Researcher: The target is a Mov34/MPN/PAD-1 family protein from Alicyclobacillaceae, or possibly one domain of it: MISWSKCAHLPPWWTSMSGEVLAHLQQALPNEAAGLVMARSDYIFFYKLPVLATRVAFQLTPDHVLKLGTRLAENGEVILSTVHSHPNGRLGMSALDGSLAWWSNDHLLVSFDLVTTSHVISFYKSQLLWPDG

The starting design is an 85-residue minibinder: MNRKMKKEVKKFIKLLKKAWKTGSISEEEIEEIVKYARKFAKNPAGRQILALVFYAIEQRAEENGRNSEFWKQLAKLVKKAAKKQ

How does it sit?

Modeller: All structures and outcomes here are computed predictions, not measurements. Binder helices 1 and 3 lie along the target helix running from Pro62 to Glu74. Helix 3 also reaches the target's Leu60, Ile79, Trp102 and Trp103, while helix 4 touches its Trp130.

Researcher: What does p.Tyr55Leu do in binder helix 3?

Modeller: It is a large predicted loss. Tyr55 hydrogen-bonds to the backbone of target Leu60 and rests against Val65, Ser99 and Trp103. The mutant has no reliable placement, plausibly because leucine lacks both the ring and the hydroxyl.

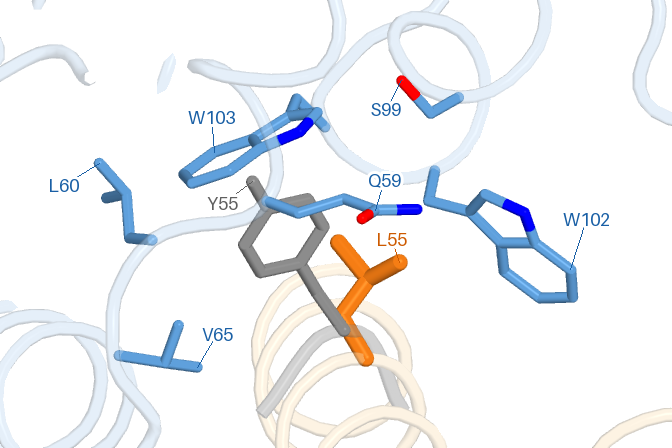
The p.Tyr55Leu site near target Leu60, Val65 and Trp103, with the old side chain gray, the new one orange and target residues blue. Throughout, dashed lines are the polar contacts of just the one model drawn; the text follows the consensus of the predictions, so the two can differ.

Researcher: And p.Lys6Leu/p.Trp20Phe, in helix 1?

Modeller: This mutant far outperforms the start in silico and becomes the parent, the design that further mutations build on. Position 6 still meets target Ala73 and Glu74, and position 20 still covers Pro62 and Leu66. Binder Leu16, Ile49 and Phe54 gain contacts with target Leu66, Gly69 and Trp102, respectively. The helices may settle more snugly, but neither mutation can be credited alone.

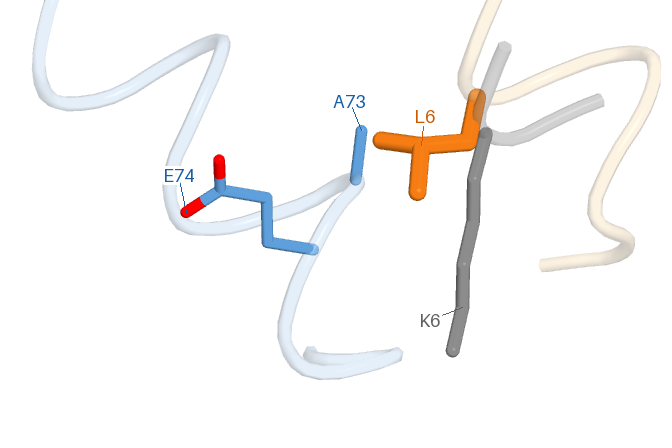
Mutation p.Lys6Leu beside target Ala73 and Glu74.

Researcher: What about p.Lys79Ile in helix 4?

Modeller: It is predicted to bind worse. Lys79 has no lasting contact, whereas isoleucine reaches target Trp102 and Trp130. That added hydrophobic contact leaves the loss unexplained.

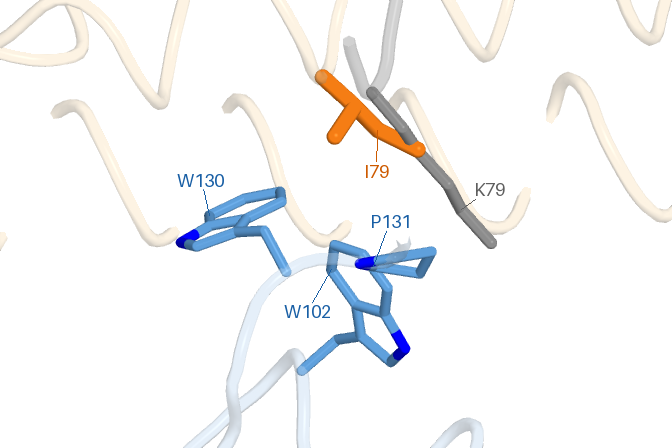
Mutation p.Lys79Ile with target Trp102, Trp130 and Pro131.

Researcher: How does p.Leu52Tyr/p.Arg60His fare in helix 3?

Modeller: It underperforms badly in silico. Binder Leu52 nestles among target Val65, Leu68, Leu72 and Trp103, while Arg60 only grazes Pro62. The mutant finds no dependable pose. I suspect tyrosine is too large and polar for that hollow, though it is not tried alone.

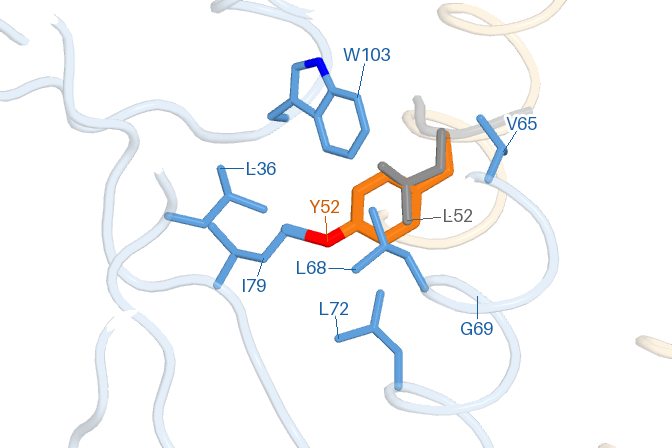
Mutation p.Leu52Tyr among target Val65, Leu68, Leu72 and Trp103.

Researcher: And p.Arg47Met/p.Ile49Tyr, in the same helix?

Modeller: The pair makes a much poorer predicted binder. In the parent, Arg47 leans on target Trp130, and Ile49 on Gly69 and Leu72. The mutant's placement is uncertain; a ring may not fit so close to the target helix.

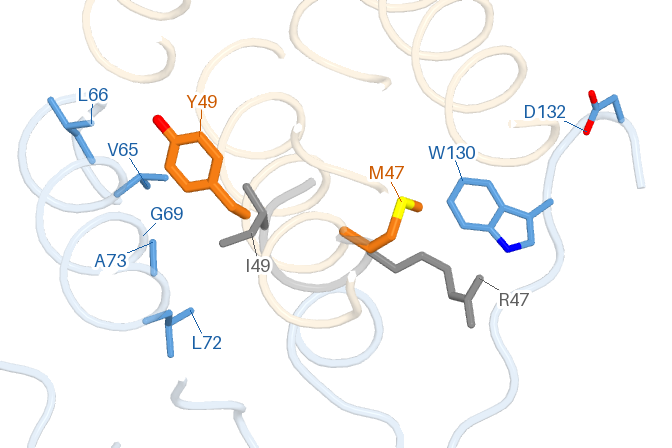
Mutations p.Arg47Met/p.Ile49Tyr near target Gly69, Leu72 and Trp130.

Researcher: What comes of p.Glu69Gln in helix 4?

Modeller: The prediction hardly moves, so the parent stays. Neither side chain holds onto the target, so the charge here seems unimportant. Binder Phe54 slips off target Trp102 at no evident cost.

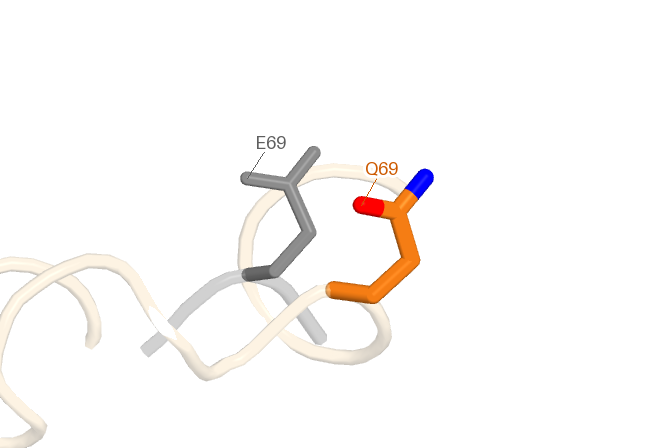
Mutation p.Glu69Gln, with no target residue close enough to draw.

Researcher: What about p.Lys17Ser/p.Leu52Trp?

Modeller: It is predicted to bind far worse. Lys17, in helix 1, lies against target Leu66, and Leu52 occupies the hydrophobic hollow; with both replaced, no trustworthy pose emerges. Crowding at position 52 would fit the tyrosine result too, although the shorter serine may contribute.

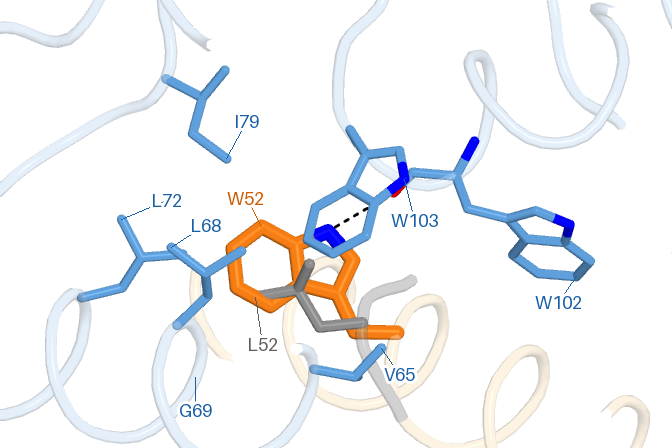
Mutation p.Leu52Trp among target Val65, Leu68, Leu72 and Trp103.

Researcher: And p.Ala51Asn, in helix 3?

Modeller: That brings a large predicted loss. Ala51 tucks against target Trp102 and Trp103, but asparagine keeps only Trp102. Binder Tyr55 also loses its hydrogen bond to target Leu60, suggesting that the bigger, polar side chain displaces the helix.

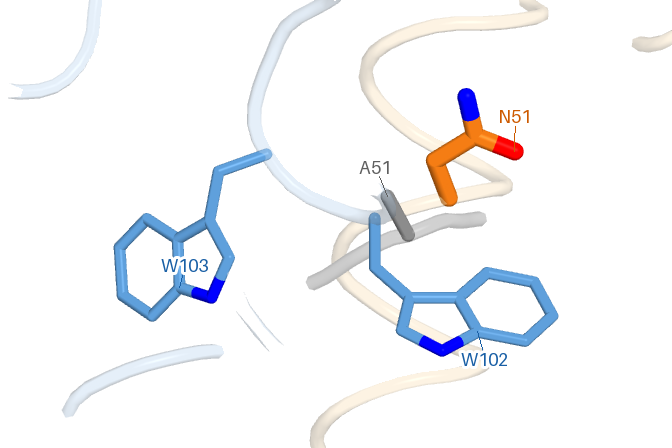
Mutation p.Ala51Asn beside target Trp102 and Trp103.

Researcher: How does p.Leu6Arg/p.Phe54Leu compare?

Modeller: It is a better predicted binder and becomes the parent. Arg6 keeps target Ala73 but not Glu74, and Leu54 gives up the phenylalanine's contacts with Trp102 and Trp130. Binder Ile13 shifts from target Thr70 to Leu66, and Lys10 loses its salt bridge to Glu74. These mostly lost contacts do not explain the gain or show which mutation supplies it.

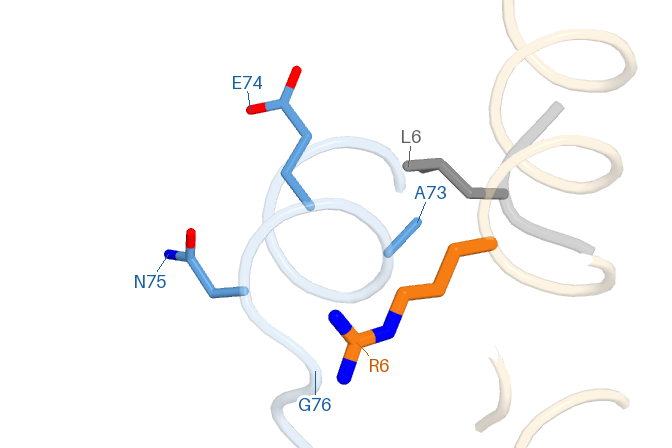
Mutation p.Leu6Arg near target Ala73, Glu74 and Gly76.

Researcher: What does p.Lys10Asn/p.Arg47Met do?

Modeller: It ties with the parent in silico and is not kept. Asn10, in helix 1, hydrogen-bonds to target Glu74 where lysine simply rested against it, and Met47 retains Trp130. Methionine being tolerated here points to Tyr49 as the earlier problem, though the parent differs.

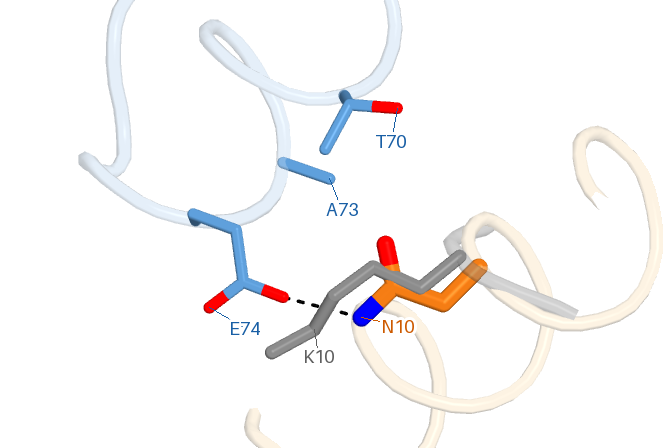
Mutation p.Lys10Asn near target Thr70, Ala73 and Glu74.

Researcher: And p.Ile13Leu/p.Val53Ala, in helices 1 and 3?

Modeller: Predicted binding is about the same, and the parent stands. Leu13 keeps target Gly69 and trades Leu66 for Thr70, while Ala53 loses valine's faint touch on Leu66. A similar hydrophobe and a peripheral trim appear to matter little.

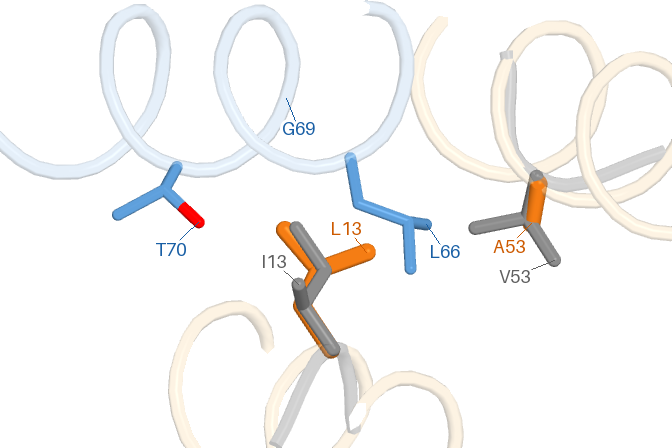
Mutations p.Ile13Leu/p.Val53Ala near target Leu66, Gly69 and Thr70.

Researcher: What about p.Tyr55Ile/p.Ala82Ser?

Modeller: This mutant underperforms heavily in silico. It has no convincing pose. Ala82, in helix 4, has no stable contact in this parent, so the likelier cause is isoleucine's inability to reach the target's Leu60 backbone and hydrogen-bond as tyrosine does.

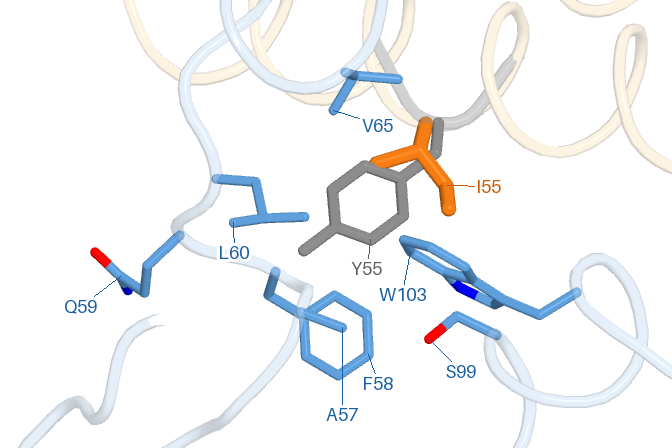
Mutation p.Tyr55Ile near target Leu60, Val65, Ser99 and Trp103.

Researcher: And p.Glu63Leu, in helix 3?

Modeller: It makes no real difference to the prediction and is set aside. Both side chains rest on target Pro62, which suggests this edge accepts charged and nonpolar residues alike.

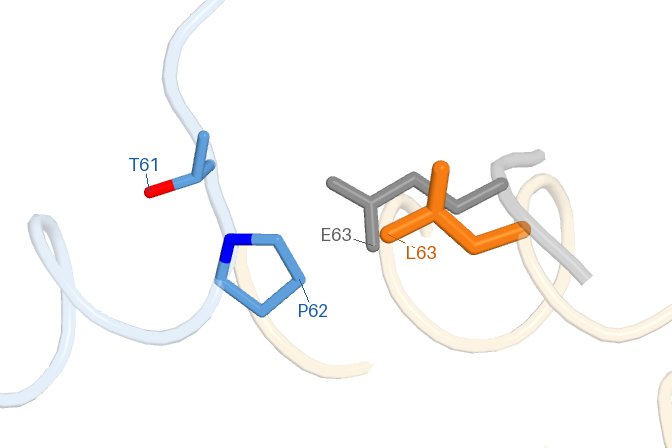
Mutation p.Glu63Leu beside target Thr61 and Pro62.

Researcher: What comes of p.Val9Ala in helix 1?

Modeller: It is a predicted gain, and the mutant becomes the parent. Valine presses on target Ala73, which alanine only brushes. Binder Arg6 now reaches target Gly76, Lys17 hydrogen-bonds to Thr70 and Ile49 regains Gly69, although Arg47 leaves Trp130. Less bulk may let helix 1 settle closer.

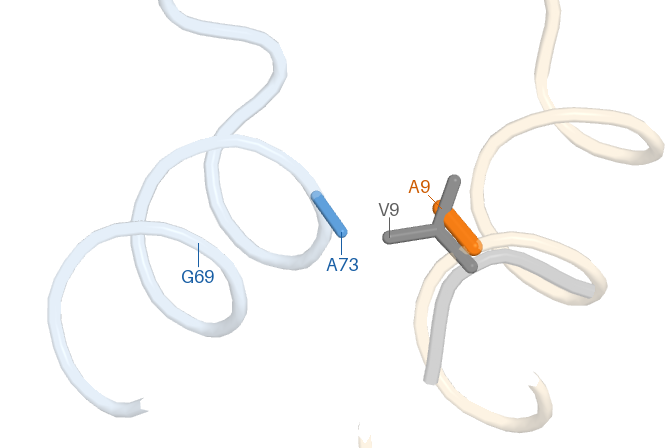
Mutation p.Val9Ala facing target Gly69 and Ala73.

Researcher: How does p.Tyr55Leu/p.Ala75Gly fare?

Modeller: It is a far poorer predicted binder. Leu55 touches target Val65, Trp102 and Trp103 but loses Leu60 and Ser99, and binder Gln48 loses its hydrogen bond to the Trp103 backbone. Position 75 makes no steady contact either way. Glycine might loosen helix 4, but the leucine alone was already very costly in the starting design.

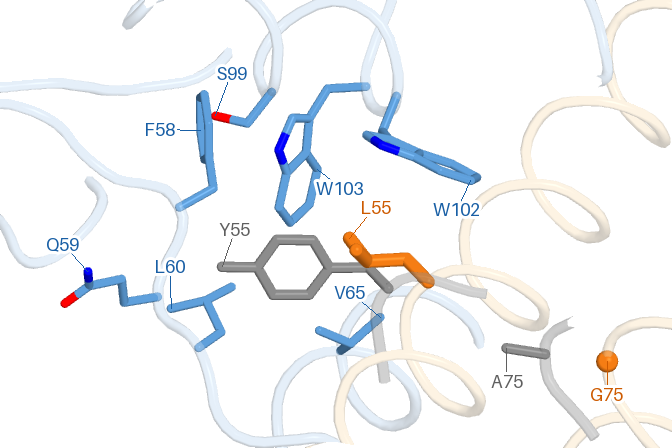
The p.Tyr55Leu/p.Ala75Gly mutant near target Leu60, Val65 and Trp103.

Researcher: And p.Tyr55Thr/p.Glu63Trp?

Modeller: It underperforms in silico. Thr55 keeps target Val65 and hydrogen-bonds to Trp103, but gives up Leu60 and Ser99. Trp63 spreads from the target's Pro62 onto its Leu52, Gln59 and Thr61, while binder Ala56 loses Pro62. The new contacts apparently do not make up for the tyrosine.

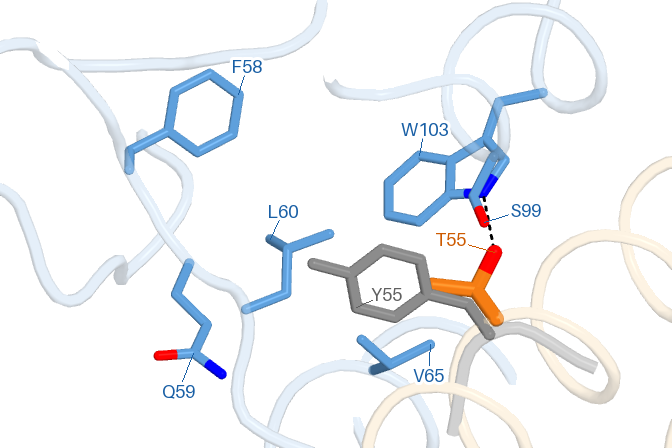
Mutation p.Tyr55Thr near target Leu60, Val65 and Trp103.

Researcher: What about p.Ala51Asn/p.Tyr55Leu together?

Modeller: The pair is predicted to bind worse. Asn51 loses target Trp103 and only skims Trp102, Leu128 and Trp130. Leu55 again misses the target's Leu60 backbone, though binder Gln59 now bonds to it. That substitute might be why the loss is milder than either mutation caused alone, but those had different parents.

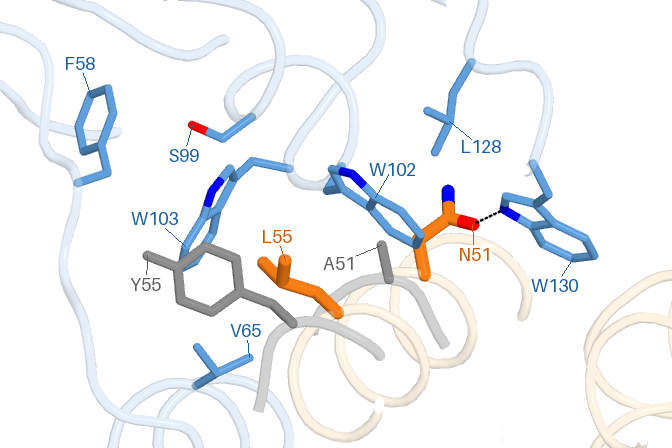
Mutations p.Ala51Asn/p.Tyr55Leu near target Val65, Trp102, Trp103 and Trp130.

Researcher: And p.Ala56Leu/p.Glu62Lys, in helix 3?

Modeller: The predicted loss is large. Leu56 meets the same target Pro62, Val65 and Leu66 as alanine, while Lys62 drops glutamate's marginal contact with target Gln59. Binder Arg6 loses target Gly76 and its bond to the Ala73 backbone, and Leu16 leaves Leu66. Leucine may wedge the partners apart, though the charge reversal could also matter.

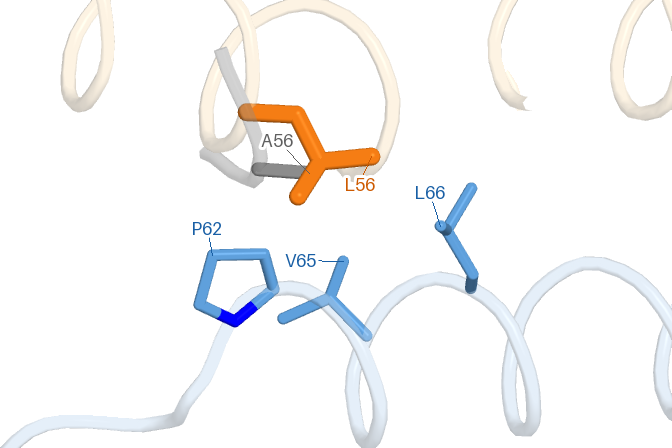
Mutation p.Ala56Leu against target Pro62, Val65 and Leu66.

Researcher: What does p.Leu16Val do in helix 1?

Modeller: It is level with the parent in silico and is not adopted. Valine still reaches target Leu66, so a shorter hydrophobe seems adequate, even though binder Lys17 loses its hydrogen bond to target Thr70.

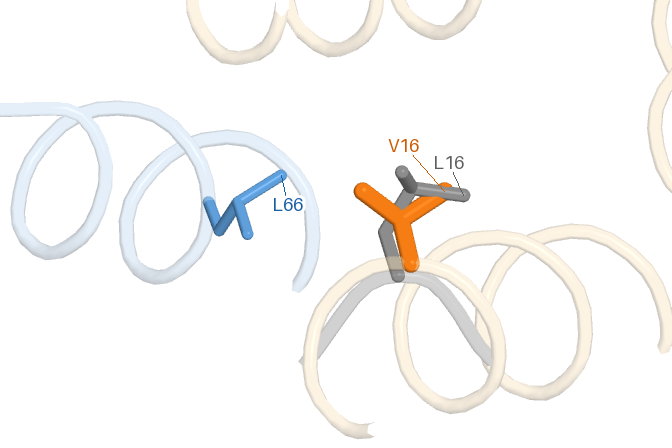
Mutation p.Leu16Val beside target Leu66.

Researcher: Which design is best overall?

Modeller: The one carrying p.Lys6Arg/p.Val9Ala/p.Trp20Phe/p.Phe54Leu, which has a confidently modelled interface and is predicted to bind far better than the start: MNRKMRKEAKKFIKLLKKAFKTGSISEEEIEEIVKYARKFAKNPAGRQILALVLYAIEQRAEENGRNSEFWKQLAKLVKKAAKKQ

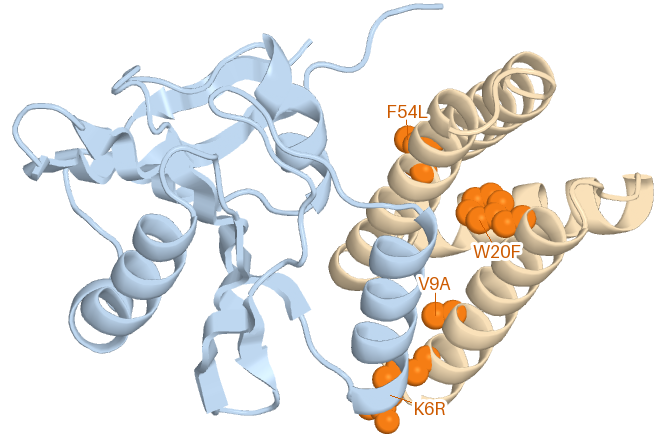
The final complex, with the target pale blue, the binder pale orange and side chains that differ from the start as orange spheres.

Researcher: So what does this target want from a binder?

Modeller: The predictions favor a close-fitting helix 3. Tyr55 offers a ring against target Val65 and Trp103 and a hydrogen bond to the Leu60 backbone; every mutant replacing it fares worse. Leu52 fills the hydrophobic hollow, Ile49 lies on target Gly69 and Leu72, and Gln48 bonds to the target backbone at Ile79 and Trp103. Small alanines suit position 51, against the tryptophans, and probably 56, against Pro62.

On helix 1, they favor alanine at 9, facing target Ala73, and hydrophobic residues at 13, 16 and 20 around target Leu66. Arg6 and Phe20 belong to the best design, though each arrived in a paired mutation. Binder positions 10, 47, 63 and 69 tolerate the conservative or moderate changes seen in the level mutants.

Avoid asparagine at 51 and isoleucine at 79 and, on the evidence of double mutants, aromatic rings at 49 or 52 and extra bulk at 56. Added contact alone does not assure a predicted gain, and at position 9 the predictions favor the smaller side chain.